The starting design was an 81-residue helical minibinder set against the conjugal transfer protein TraR from Solimonas fluminis. All structures and binding effects here were model predictions, and experiments might show something different.

Target: MPSSFDRMRFLEAERGRMTDQLARLESLRQHREDPVSPDFSEQIQQCQNDPVVEKLEAAARATLAQLDRAIERLSKQQGELCEDCGQAIDVARLKVLPAATRCRNCEEHRPSH

Starting design: MTLREIVSNLTPKEKKVVKKYFKKILKYIEKDPESDKVKELRSKIAKNKELKAVFKKFPELKDLFFGSPSEIAQVLLALLQ

Structure prediction before any mutation:
Amino acid sequence: MPSSFDRMRFLEAERGRMTDQLARLESLRQHREDPVSPDFSEQIQQCQNDPVVEKLEAAARATLAQLDRAIERLSKQQGELCEDCGQAIDVARLKVLPAATRCRNCEEHRPSH
Amino acid sequence: MTLREIVSNLTPKEKKVVKKYFKKILKYIEKDPESDKVKELRSKIAKNKELKAVFKKFPELKDLFFGSPSEIAQVLLALLQ
Repeated sequence: MPSSFDRMRFLEAERGRMTDQLARLESLRQHREDPVSPDFSEQIQQCQNDPVVEKLEAAARATLAQLDRAIERLSKQQGELCEDCGQAIDVARLKVLPAATRCRNCEEHRPSH
Repeated sequence: MTLREIVSNLTPKEKKVVKKYFKKILKYIEKDPESDKVKELRSKIAKNKELKAVFKKFPELKDLFFGSPSEIAQVLLALLQ
């Protein structure tokens, strides 16, 4: 079982990595908004959103927010408790998702948006 | 083993399978996250031979496949690293 110190160090490193990944995803979106064709009007109409890039950028922002919250809760000695129901989060779940702040049940009933 | 470590231990073929089906289910969840049809689709996809084999090797991925849209998206993000 990772200690609170080891988990904190992992979360801080993961926050940095996710910040870099978000920057890369944001750069990909900017590149798609910069047409290079002489037929500018038609390319804007034919420029299809890649739903994967937009979804992953939003997911990266949400993950970064979750990391910040997990770090905050861990610093308050609440990092092993579900923020919704107050019960302990399974150790197996925390080993896979160190940034989890909800138990599996509460996470499943969370609104998507 | 963290999600990042699990993904790093997938073969290229296993990564393709995971990416394919996690993208598929995420697309449907965004349309109607509480639909019984989405629950049925998850169950049918999880029975796919190749995905089922990955889930036997890494049960943690099965838990995430049946998890929230956020957790499914985190798997896809890990595959991009």

The binder's sixth helix lay along the target's helices, with Leu77 nestled among target Met18, Gln21, Leu56, Ala59 and Ala60. Binder Leu76 and Leu80 also rested on target Leu56. At a second patch, binder Leu3 made a backbone hydrogen bond with target Val96 and, like binder Leu64, leaned on target Leu97. Salt bridges joined binder Arg4, Glu30, Asp63 and Glu71 to target Glu14, Lys55, Arg104 and Arg93, respectively. This design was the first reference, meaning the best so far, on which each mutant was built and against which it was compared.

The mutant L3K, K27M, E71R, Q81R scored far below the reference. It had no reliable pose, leaving only the old contacts to reason from. E71R put a positive charge where the binder had paired with target Arg93, and L3K put another against the hydrophobic target Leu97. Either could have been costly, while binder positions 27 and 81 had been marginal.

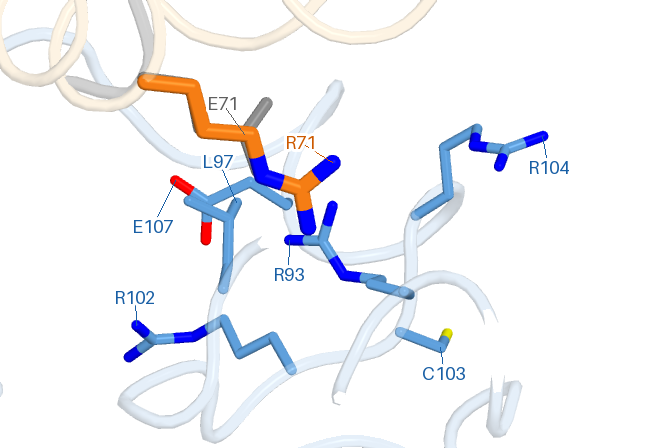
E71R near target Arg93, Leu97 and Glu107, with the mutant laid onto the earlier pose (old side chain gray, new one orange, target residues blue). Here and below, any dashes link polar atoms that lie close in one sampled model; the text follows the consensus of the predictions, so the two can differ.

T2M, K27D, S68Y and Q74N together were predicted to impair binding severely, again without a dependable pose. Binder Ser68 had hydrogen-bonded to target Glu107, and a tyrosine may have been too bulky for that loop. The shorter Asn74 might also have fallen short of target Gln66, to which binder Gln74 had hydrogen-bonded.

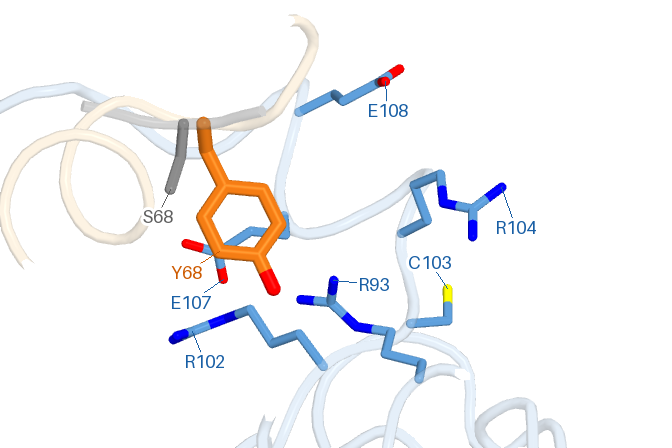
S68Y near target Arg104, Glu107 and Glu108, with the mutant laid onto the earlier pose.

With T2M, P33G, S68P and L76I, the design was expected to be a weaker binder. Binder Met2 touched target Pro98 as well as Phe10, and binder Pro68 gave up the serine's hydrogen bond to lie against target Glu107 and Glu108. Binder Ile76 only grazed target Leu56, and the binder's Leu3 and Lys23 slipped off target Leu97 and Val52. Looser hydrophobic packing may have outweighed the gains, which included new hydrogen bonds to target Arg104 and Glu107.

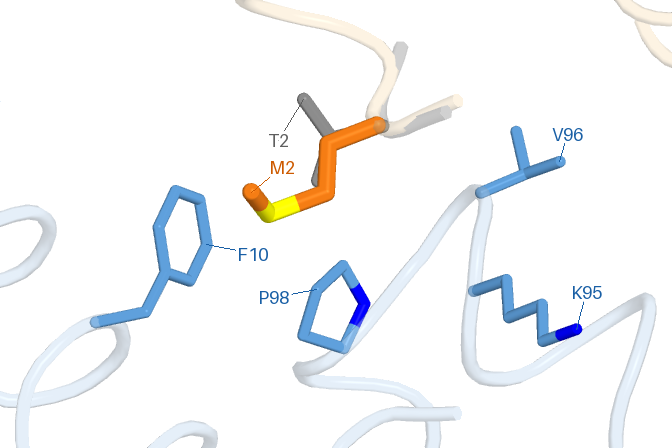
T2M beside target Phe10, Val96 and Pro98.

The combination S68P, A73E, A78V scored above the reference. Binder Pro68 sat against target Glu108 and may have stiffened the loop leading into the sixth helix. Binder Glu73 reached target Ala59, which the alanine had hardly touched, while Val78 made no lasting contact. Elsewhere, binder Gln81 gained a hydrogen bond to target Gln21. Since S68P had also appeared in the previous mutant, it did not guarantee a gain. All three mutations were carried into the new reference.

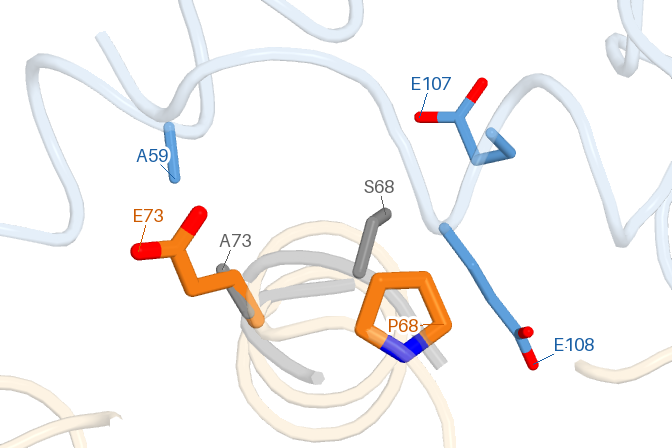
S68P and A73E with target Ala59, Glu107 and Glu108.

L3I, D63Y and E71Y were predicted to leave binding about the same, and the reference stood. The branched binder Ile3 lost the backbone hydrogen bond to target Val96 and most of its hold on Leu97. Both new tyrosines hydrogen-bonded to target Arg93, with binder Tyr63 also lying against target Arg104. Gains and losses may have cancelled, and the salt bridge at binder position 71 appeared replaceable in this setting.

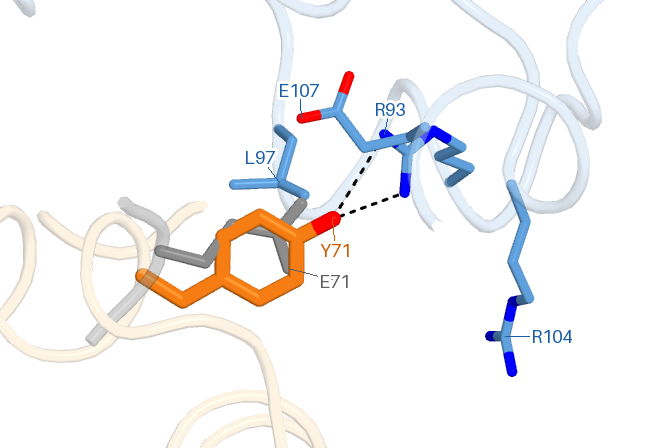
E71Y among target Arg93, Leu97, Arg104 and Glu107.

A much weaker binder was expected from M1I, L77F and Q81K. Binder Phe77 kept target Met18, Ala60 and the backbone bond to Gln21, but lost Leu56 and Ala59, suggesting that a rigid ring fitted this hollow less well than leucine. Binder Lys81 lost the glutamine's hydrogen bond to target Gln21, and position 1 stayed peripheral.

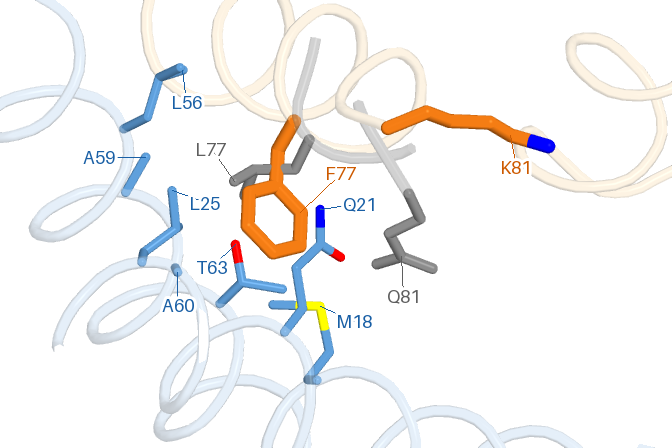
L77F and Q81K with target Met18, Gln21, Leu56, Ala59 and Ala60.

The mutant K23L, L77Y, Q81M scored below the reference. Of the leucine's partners, binder Tyr77 retained only target Ala59, again pointing to a poor fit for an aromatic ring. Binder Leu23 could not keep the salt bridge that Lys23 had by then formed with target Asp50. Binder Met81 stayed against target Gln21, which may have softened the loss.

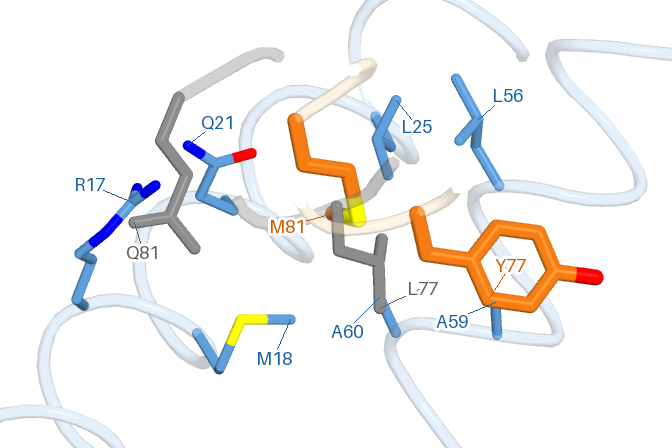
L77Y and Q81M with target Met18, Gln21, Leu56 and Ala59.

R4N, E30M and P69E were predicted to improve binding. Binder Arg4 had paired with target Glu14 but sat close to the like-charged Arg17. Asn4 avoided that repulsion, hydrogen-bonded to target Glu14 and touched Phe10. Binder Met30 lay against target Pro51 and Lys55. Where Pro69 had made no stable contact, binder Glu69 formed a salt bridge with target Lys55 and a hydrogen bond to Ser112, and binder Glu73 now paired with that lysine too. Surrounding it with acids and a nonpolar neighbor plausibly helped, though no mutation was tested alone. This mutant became the reference.

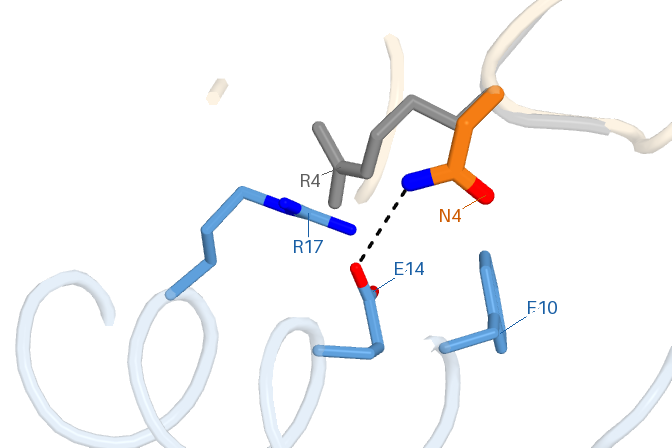
R4N beside target Phe10, Glu14 and Arg17.

The set M1Y, L3N, P68N, E73W scored far lower than that reference and yielded no trustworthy pose. E73W removed an acid from beside target Lys55, L3N put a polar group against target Leu97, and P68N gave up the proline's rigidity. Their separate costs could not be told apart.

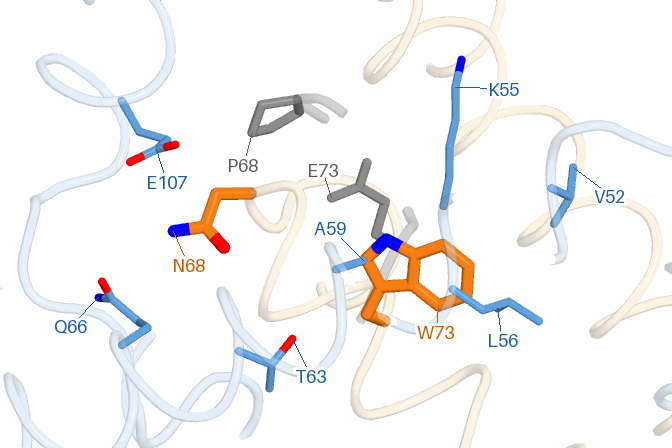
E73W and P68N near target Lys55, Ala59 and Glu107.

Carrying R42K, F66M, E71D and L76I, the design was expected to be a stronger binder. Binder Met66 made a backbone hydrogen bond to target Arg104, which Phe66 had only brushed. The shorter binder Asp71 kept the salt bridge with target Arg93 while leaving Leu97. Binder Ile76 held target Leu56 this time, so its fit seemed to depend on its surroundings, and Lys42 stayed off the interface. These modest changes did not clearly explain the gain. All four mutations entered the new reference.

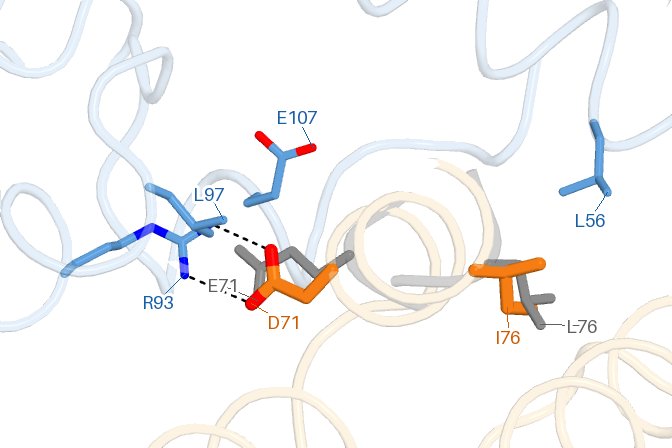
E71D and L76I with target Leu56, Arg93 and Leu97.

T2R, N4I and M30D were predicted to impair binding. Binder Arg2 kept the threonine's contacts with target Phe10 and Pro98. Binder Ile4 touched target Phe10 and Arg17 but could not supply the hydrogen bond to Glu14. Binder Asp30 scarcely reached target Lys55 despite its complementary charge, suggesting that length mattered more than charge at this position.

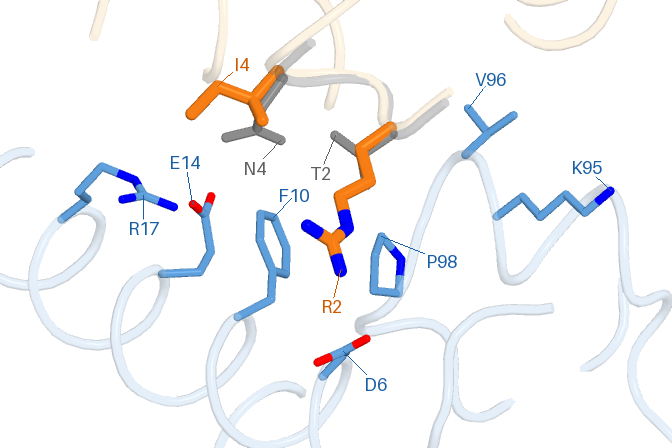
T2R and N4I with target Phe10, Glu14, Arg17 and Pro98.

The mutant M30F, D63T, D71R, I76Q fell far below the reference in score, and no convincing pose emerged. As in the first mutant, an arginine at binder position 71 would have faced target Arg93, making repulsion a plausible cause. I76Q also placed a polar amide against target Leu56, and M30F replaced a flexible chain with a ring beside target Lys55.

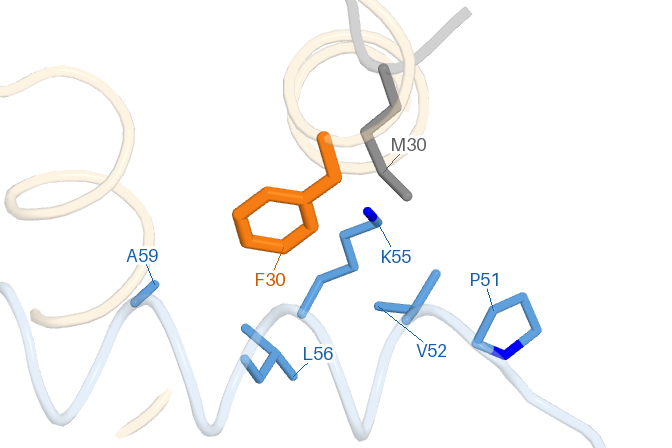
M30F near target Pro51, Val52 and Lys55.

For T2L, L3W and D63W, the prediction was a far weaker binder with no settled pose. Tryptophan may have been too large for the place binder Leu3 held against target Val96 and Leu97. D63W added bulk near target Arg104, although a tyrosine there had been accommodated in an earlier mutant.

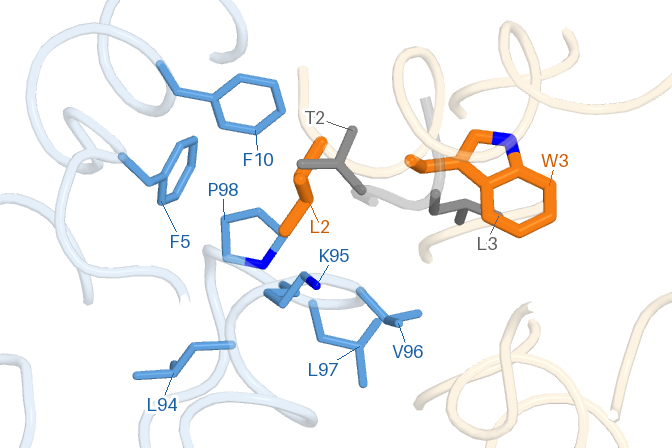
T2L and L3W near target Phe10, Val96, Leu97 and Pro98.

L3N, L64M and G67K were also predicted to impair binding sharply, and the pose was uncertain. The first two mutations altered both binder leucines covering target Val96 and Leu97, while G67K brought a positive charge near target Arg104. Every mutant with a polar or aromatic residue at binder position 3 had fared badly, though always alongside other mutations.

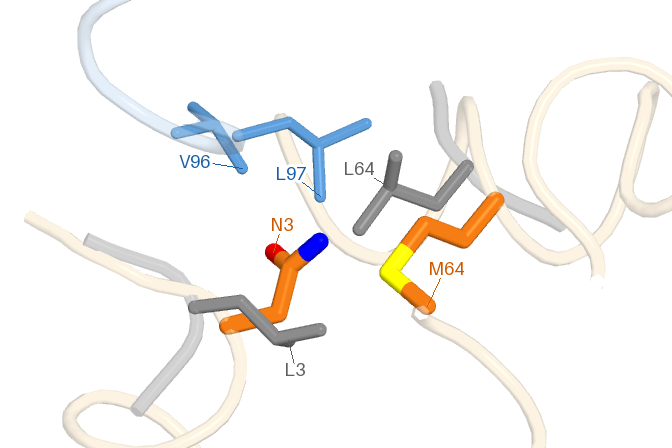
L3N and L64M beside target Val96 and Leu97, with the mutant laid onto the earlier pose.

With K27R, L77N and L80F, the design scored well below the reference, a large drop. Binder Asn77 only skimmed target Ala59 and lost the leucine's other contacts, as might be expected of a small polar residue in a mostly nonpolar hollow. Binder Phe80 hardly touched target Leu56, and binder Arg27 left target Val52. The binder's Leu26, Met30 and Glu69 also lost their contacts with target Lys55, suggesting that the disturbance had spread.

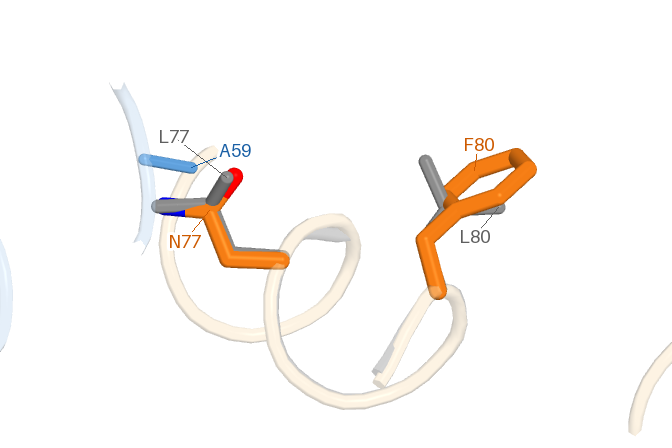
L77N and L80F with target Ala59, with the old binder laid onto the new pose.

D63Q, P68K and Q81H gave a mutant expected to be a much weaker binder, with no reliable pose. In the reference, binder Gln81 had hydrogen-bonded to target Glu14 and Gln21, a pattern histidine might not reproduce. P68K offered a favorable charge to target Glu107 and Glu108 but removed the proline, and D63Q took an acid away from target Arg104.

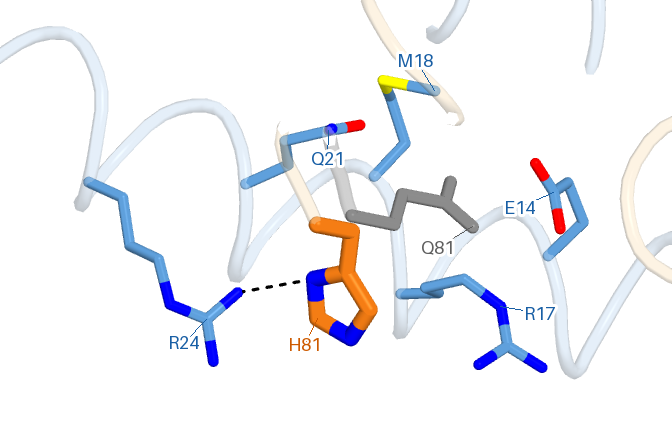
Q81H near target Glu14, Arg17 and Gln21.

The best design overall carried R4N, E30M, R42K, F66M, S68P, P69E, E71D, A73E, L76I and A78V. It scored far above the starting design, and its interface was modelled with confidence.

Final design: MTLNEIVSNLTPKEKKVVKKYFKKILKYIMKDPESDKVKELKSKIAKNKELKAVFKKFPELKDLFMGPESDIEQVILVLLQ

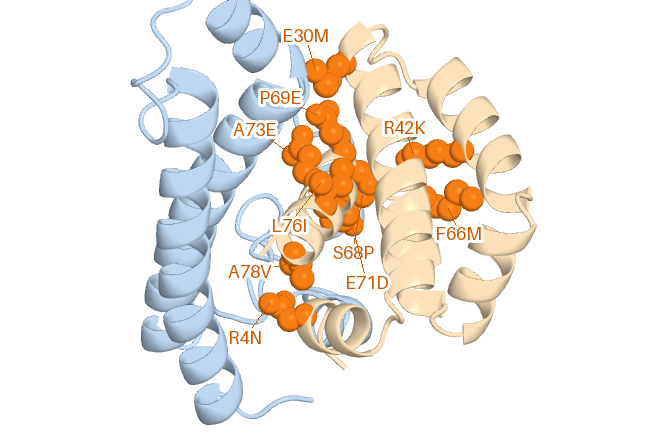
The whole final complex, with the target pale blue, the binder pale orange and the side chains that differ from the start as orange spheres.

Although mutations were only tested in groups, the predictions favored a binder with two aliphatic anchors. One was Leu77, set among target Met18, Gln21, Leu56, Ala59 and Ala60 and supported by leucine or isoleucine at binder position 76. The other was Leu3 with Leu64, covering target Val96 and Leu97. Around these, they favored acids at binder positions 69 and 73 for target Lys55, with a long, flexible Met30 alongside, and an acid at 71 for target Arg93, where tyrosine also seemed tolerable. Neutral amides at binder positions 4 and 81 suited the mixed charges of target Glu14 and Arg17, and proline suited the loop at 68 facing target Glu107 and Glu108. The predictions argued against aromatic or polar replacements for binder Leu3 and Leu77, arginine opposite target Arg93, and swapping binder Pro68 for a polar residue.